The target is a response regulator from Sphingomonas adhaesiva.

Target sequence: MSPFSDALLLIVEDQPLHAKLFAEIARANGIRAVTTGKGREAMNLLATLQPVLVLIDIYLPDADGREIIALMRTDDRTRQIPVVAISALPDHQTVTTTLRAGADSFLAKPVSLRALSDELRRHVPTARPSA

Starting minibinder sequence: MSLEDLMDLLEQLKDGFGEDYREAAELLIKVIESGSPDPEEVKKEVEEILKNKDPNVRSFMSDFADEIIEIFKKQNQ

The two are predicted to dock like this:
Amino acid sequence: MSPFSDALLLIVEDQPLHAKLFAEIARANGIRAVTTGKGREAMNLLATLQPVLVLIDIYLPDADGREIIALMRTDDRTRQIPVVAISALPDHQTVTTTLRAGADSFLAKPVSLRALSDELRRHVPTARPSA
Amino acid sequence: MSLEDLMDLLEQLKDGFGEDYREAAELLIKVIESGSPDPEEVKKEVEEILKNKDPNVRSFMSDFADEIIEIFKKQNQ
Repeated sequence: MSPFSDALLLIVEDQPLHAKLFAEIARANGIRAVTTGKGREAMNLLATLQPVLVLIDIYLPDADGREIIALMRTDDRTRQIPVVAISALPDHQTVTTTLRAGADSFLAKPVSLRALSDELRRHVPTARPSA
Repeated sequence: MSLEDLMDLLEQLKDGFGEDYREAAELLIKVIESGSPDPEEVKKEVEEILKNKDPNVRSFMSDFADEIIEIFKKQNQ
């Protein structure tokens, strides 16, 4: 039995420890992950990969994650991809503007491992070791 | 990242990611709780615990240790 599905998670997170943590949570749920720390590279990856879910930090060194989400929603190739936004600044205005940009959900840092696992299973086809 | 944030993540790793993560997470929790870690002793203990672990586990947990050491280093300047 394979613990991994063909499903791909794209992680856009510039802090290396957080990127590694999110990738390890995906692996624990049987999901392949690709990480990038920059918004421009994320857009390139979205053009060449077909992720089934995007985790994106709102604040990136070269971009605002909300702008990336908005661009995804205007492009036929990416408008359907679920997006979970992640931020250390979970004030009401940030959450509101992020959801208005098109995010499907919002997680505050430090990220609950259970909450992230639940979001992965909610948006990704069953990735289990059997059947 | 604050020490409180790191502690929360370490507690989740202790209980949710298997034995290889648990032992290192328990050590690092104790390091934070000590309040005055000796960087050289922390590095030695982490290296010993992770010595025969999966390379991904070693790299991941070593980064945690480095972050903790950095935070205490800044507090003691």

All structures and effects on binding described here are computational predictions, and none is a laboratory measurement.

## Step 1: L13Y

L13, in the binder's first helix, only grazes the target's L21 and L113. Replacing it with tyrosine is predicted to be damaging relative to the starting design, which remains the baseline.

The model cannot place the variant on the target with confidence. A larger ring ending in a hydroxyl may be a poor fit beside these leucines, though without a reliable complex this is only an inference.

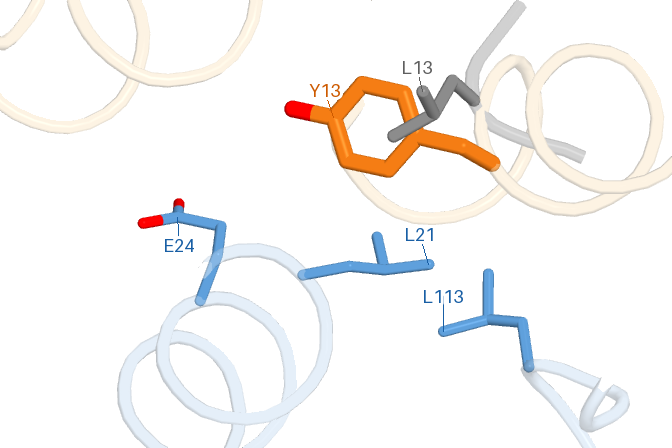
Binder mutation L13Y near target L21, E24 and L113, with the old side chain in gray, the new one in orange and target residues in blue. Each close-up shows one of several predicted models, with close polar atoms joined by dashes; the description keeps to bonds found in a majority of the models.

## Step 2: F60Q

F60, in the binder's fourth helix, rests against target L17, K20 and L21. The change to glutamine is predicted to be damaging and is dropped.

No dependable binding arrangement emerges. The leucines and the carbon stem of the lysine offer a greasy surface, which a polar amide probably covers less well than a phenyl ring.

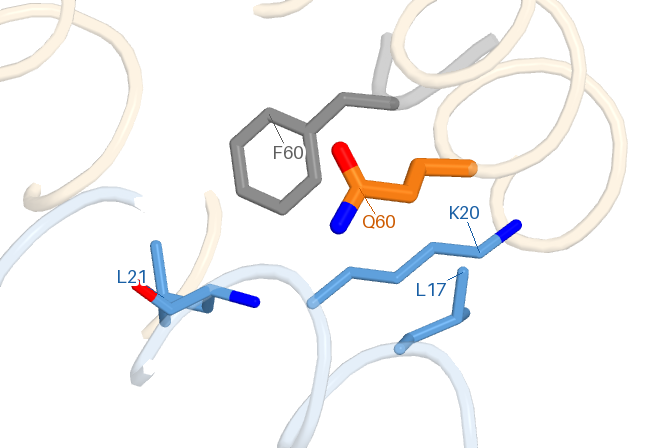
Binder mutation F60Q with target L17, K20 and L21.

## Step 3: F60Y

Tyrosine now replaces the same binder phenylalanine over target L17, K20 and L21. This mutation is predicted to be damaging, leaving the baseline unchanged.

The position of the binder becomes uncertain, although the only addition is a hydroxyl. Aromatic character alone is evidently insufficient: the site may lack room for the oxygen, or a partner to replace the water it would lose on burial.

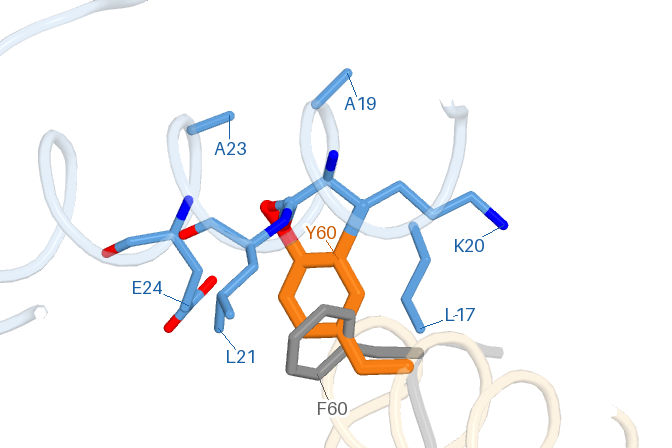
Binder mutation F60Y with target L17, A19, K20, L21, A23 and E24.

## Step 4: F64I

One helical turn further along, binder F64 contacts target L17. Isoleucine here is predicted to be advantageous, and the F64I design becomes the baseline.

I64 keeps the contact with target L17, while binder L9 gains one with target L113. The smaller side chain is still hydrophobic and may let the binder settle more closely, which would account for a new contact away from the mutation.

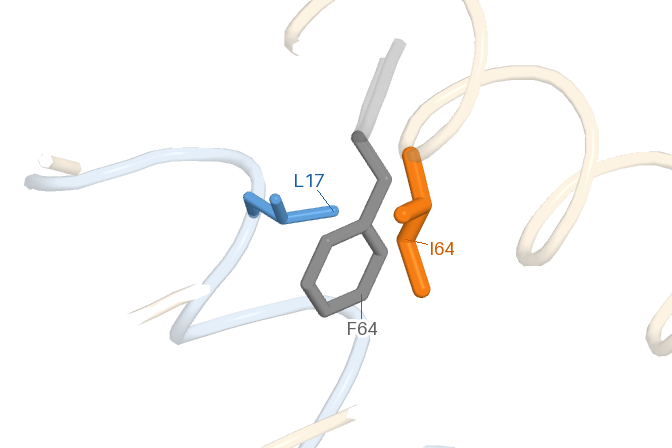
Binder mutation F64I with target L17.

## Step 5: L13V

In the new baseline, binder L13 leans on target L113. Shortening it to valine is predicted to be damaging, so leucine stays.

V13 makes no consistent target contact. Binder L9 also loses target L21 and L113, and binder F60 loses target L17, although binder F17 picks up target L21 and E24. Valine may be too short to support the surrounding packing. Together with the tyrosine result, this suggests a preference for leucine's intermediate size.

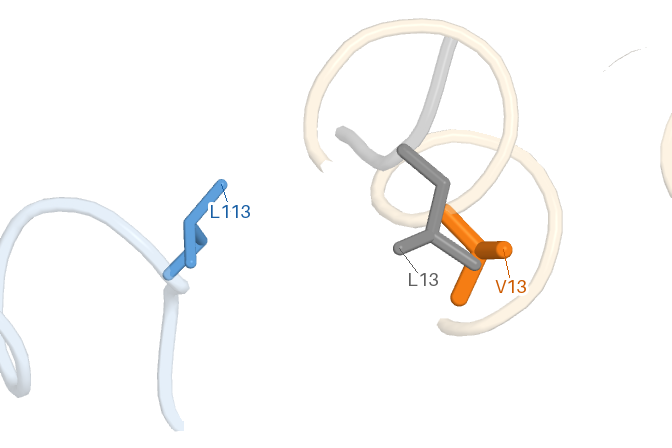
Binder mutation L13V with target L113.

## Step 6: N56R

N56, in the binder's fourth helix, lies against target R27. On this baseline, arginine is predicted to be damaging and is not adopted.

The variant yields no trustworthy complex. Placing a positive charge where the binder already touches an arginine could be unfavorable, although the nearby target E24 offers an opposite charge, so the balance may depend on the exact geometry.

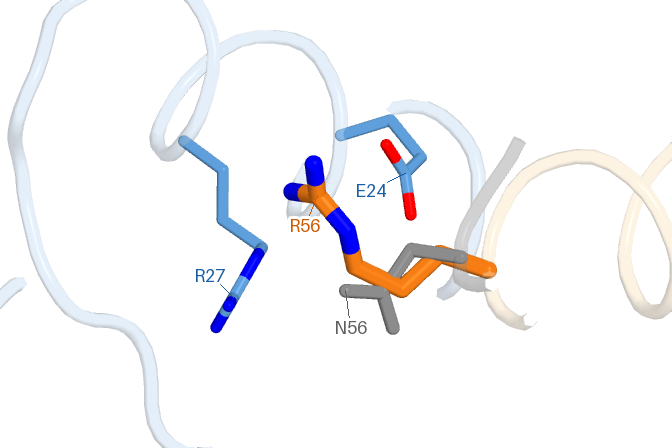
Binder mutation N56R with target E24 and R27.

## Step 7: F60Y

Tyrosine is tried again at binder F60, which in the F64I baseline touches target L17, K20, L21 and E24. The mutation is predicted to be severely damaging and is set aside.

Once more the binder has no well-defined placement. Having a smaller neighbor at position 64 does not appear to make the extra hydroxyl acceptable.

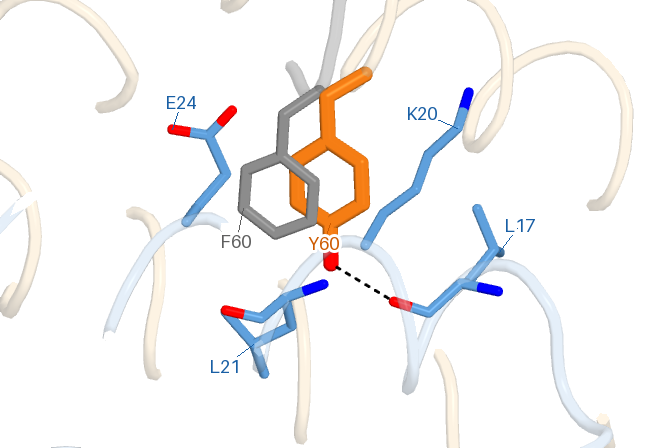
Binder mutation F60Y with target L17, K20, L21 and E24.

## Step 8: L9F

L9, in the binder's first helix, spans target L21 and L113. Phenylalanine in its place is predicted to be highly damaging, and the baseline holds.

The model finds no convincing way to dock this variant. Both side chains are hydrophobic, so shape is the likelier problem: a broad, rigid ring may not fit among the target's leucines.

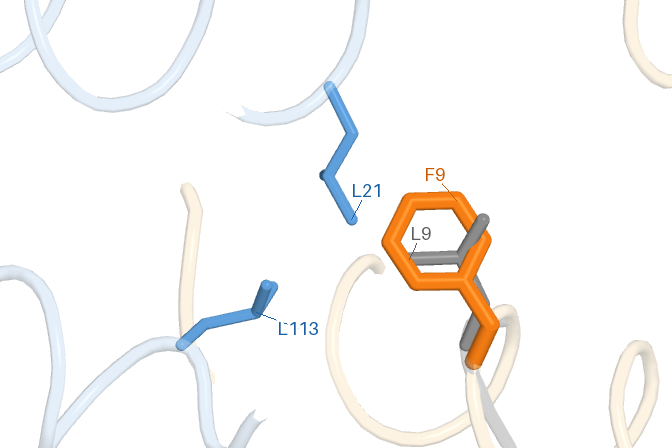
Binder mutation L9F, overlaid on the baseline pose, with target L21 and L113.

## Step 9: L6Y

Binder L6, a turn earlier in that helix, just brushes target L17. A tyrosine here is predicted to be strongly damaging and is not kept.

The resulting complex is unreliable, and such a slight original contact does not explain so large an effect. The ring might crowd the interface or disturb the binder's own helix packing.

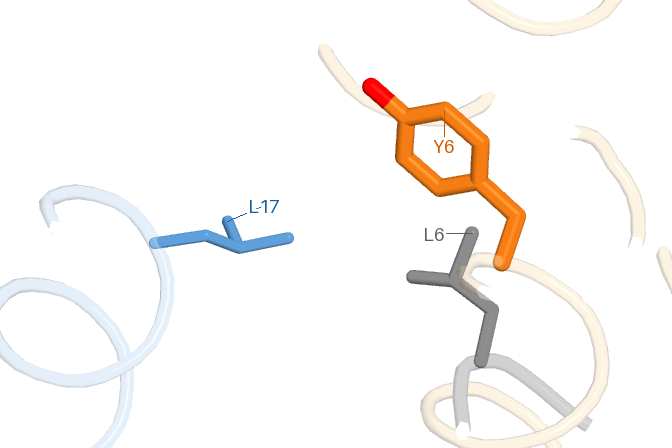
Binder mutation L6Y with target L17.

## Step 10: M1L

M1, at the binder's N-terminus outside the first helix, lies across target L17 and H18. Exchanging it for leucine is predicted to be very damaging, so methionine remains.

Despite the conservative substitution, the model loses confidence in where the binder sits. Methionine's longer, unbranched chain may follow this surface in a way that leucine cannot.

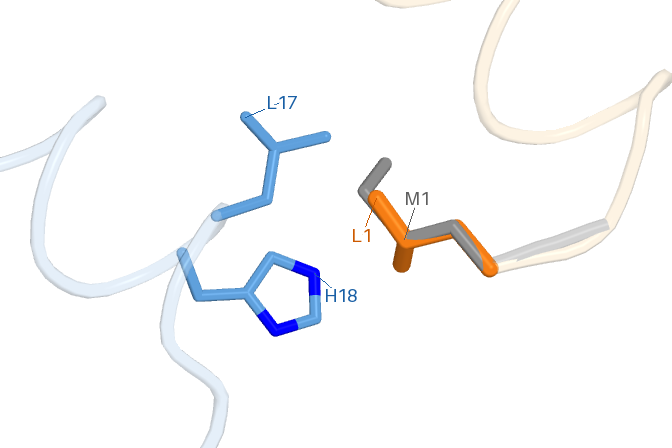
Binder mutation M1L, overlaid on the baseline pose, with target L17 and H18.

## Step 11: F60Q

Glutamine returns at binder position 60, now in the F64I background, where the phenylalanine meets target L17, K20, L21 and E24. It is predicted to be severely damaging and is discarded.

No credible binding mode appears. Glutamine could in principle hydrogen bond with the target's lysine or glutamate, but that possibility does not seem to compensate for lost hydrophobic cover.

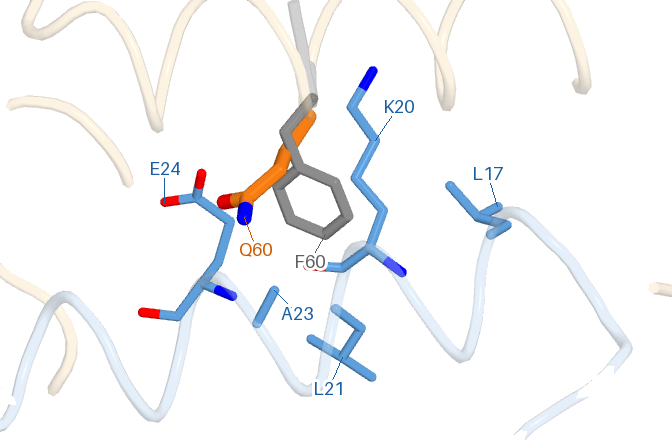
Binder mutation F60Q, overlaid on the baseline pose, with target L17, K20, L21, A23 and E24.

## Step 12: S59E

S59, in the binder's fourth helix, forms a hydrogen bond with target K20. The switch to glutamate is predicted to be damaging, and serine is retained.

The variant's placement is uncertain. An acid beside a lysine looks attractive, but binder D63 already forms a salt bridge with K20. A further negative charge could repel D63 or target E24, and the longer side chain may overshoot the spot that serine reaches.

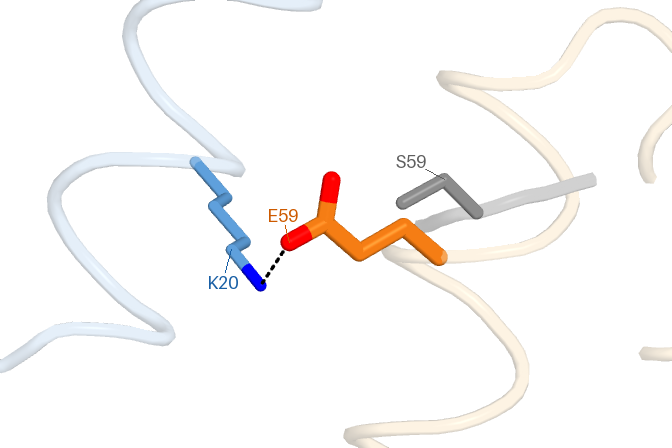
Binder mutation S59E with target K20.

## Step 13: F60H

Histidine replaces binder F60 in its seat against target L17, K20, L21 and E24. This is predicted to be strongly damaging, and the baseline stays as it is.

Again there is no reliable complex. Glutamine, tyrosine and histidine differ in size and shape, yet all bring polar atoms, suggesting that this site favors an entirely nonpolar side chain.

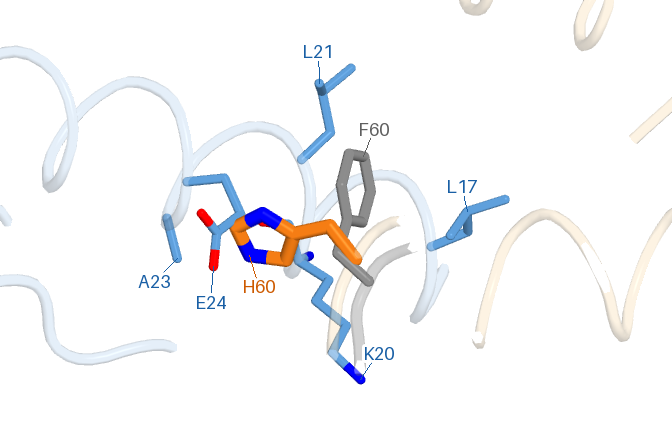
Binder mutation F60H, overlaid on the baseline pose, with target L17, K20, L21, A23 and E24.

## Step 14: L9M

Binder L9, which contacts target L21 and L113, is changed to methionine. The mutation is predicted to be highly advantageous and joins F64I in the baseline.

M9 keeps target L21 and reaches L17 and H18 in place of L113. Elsewhere, binder M1 gains target Q15, and binder L13 and F17 gain target L21. Binder Q12 and L13 give up packing against target L113, and binder N56 eases away from target R27. A flexible, unbranched chain probably reaches along the target helix where phenylalanine's rigid ring could not, letting the interface reseat around it.

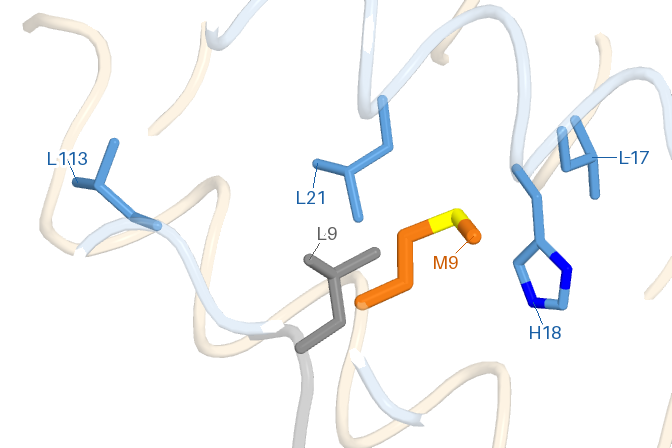
Binder mutation L9M with target L17, H18, L21 and L113.

## Step 15: F17L

F17, in a binder loop, covers target L21, E24, I25 and L113. Leucine is predicted to be tolerated, with essentially no change from the baseline, which keeps phenylalanine.

The new binder leucine holds on to target I25 and L113 but no longer reaches L21 or E24. The retained hydrophobic contacts may be the ones that matter most here.

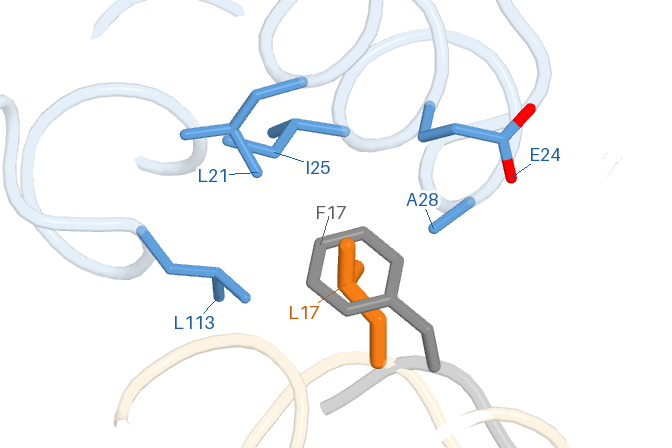
Binder mutation F17L with target L21, E24, I25, A28 and L113.

## Step 16: N56R

With M9 in place, binder N56 only skims target E24 and R27. Arginine is tried here again and is predicted to be advantageous, so it enters the baseline.

R56 lies against both target residues and forms a salt bridge with E24. There are apparent costs: its charge sits close to target R27, and binder D54 loses its salt bridge to that residue. Only L9M distinguishes this design from the one in step 6, so the reseated interface may be what lets the attraction to E24 prevail.

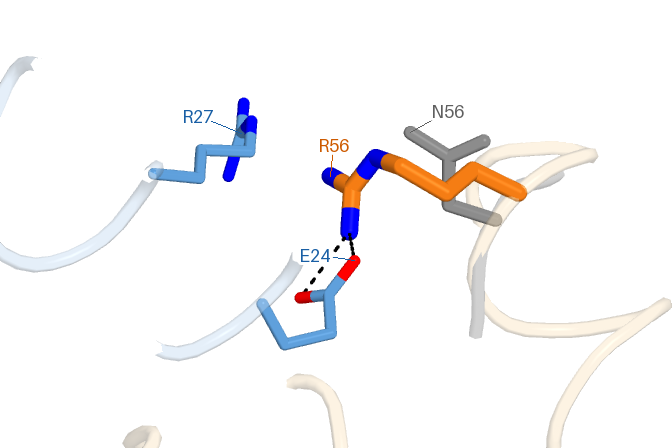
Binder mutation N56R with target E24 and R27.

## Step 17: E67I

E67, in the binder's fourth helix, touches target L17. Isoleucine at this position is predicted to be severely damaging and is not carried forward.

I67 still contacts target L17, while binder M1 loses target Q15. These changes do not readily explain the size of the effect. Glutamate may suit a partly exposed position, offering its carbon stem to the leucine while its charge stays in water.

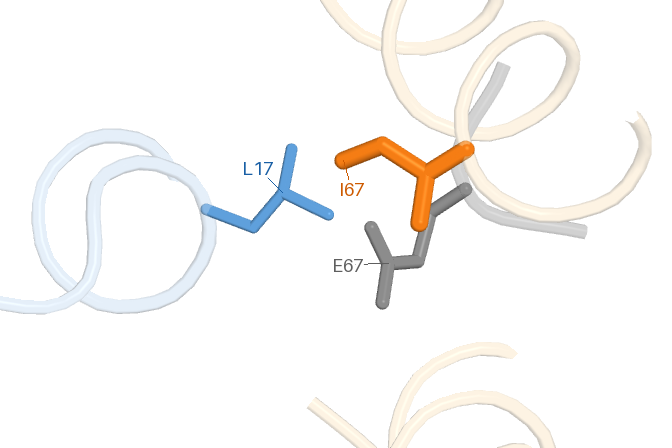
Binder mutation E67I with target L17.

## The final design

The best design combines L9M, N56R and F64I. It is predicted to be a large improvement on the start, and its interface is modelled with confidence.

Final sequence: MSLEDLMDMLEQLKDGFGEDYREAAELLIKVIESGSPDPEEVKKEVEEILKNKDPRVRSFMSDIADEIIEIFKKQNQ

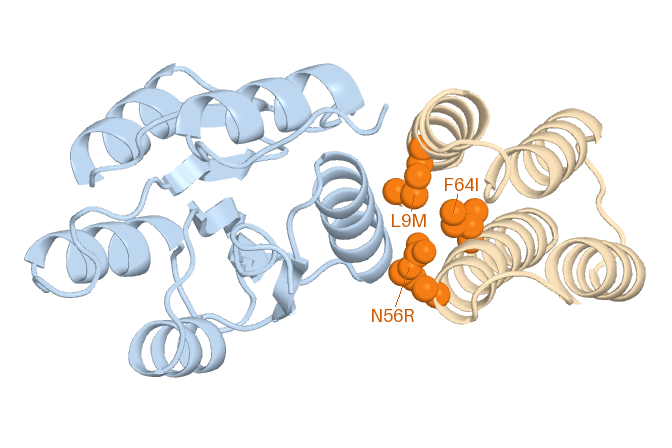
The whole final complex, with the target in pale blue, the binder in pale orange and side chains that differ from the start as orange spheres.

## What this target wants

The predictions favor closely fitted hydrophobic side chains around target L17, H18 and L21: flexible methionines at binder positions 1 and 9, phenylalanine at 60 and isoleucine at 64. Leucine is preferred at 6 and 13, while either phenylalanine or leucine at binder position 17 can cover target I25 and L113.

Polar contacts border this patch in the model. Binder S59 and D63 engage target K20, binder Y21 and R56 engage target E24, and binder Q12 hydrogen bonds to the backbone of target V111 and L113. Of these, only positions 56 and 59 are varied, and arginine at 56 is favored only alongside M9.

The predictions argue against polar atoms at binder position 60, the aromatic rings tried at 6, 9 and 13, valine at 13, leucine at 1, glutamate at 59 and isoleucine at 67. They reward the shape of a side chain and its fit with its neighbors more than added bulk or hydrophobicity.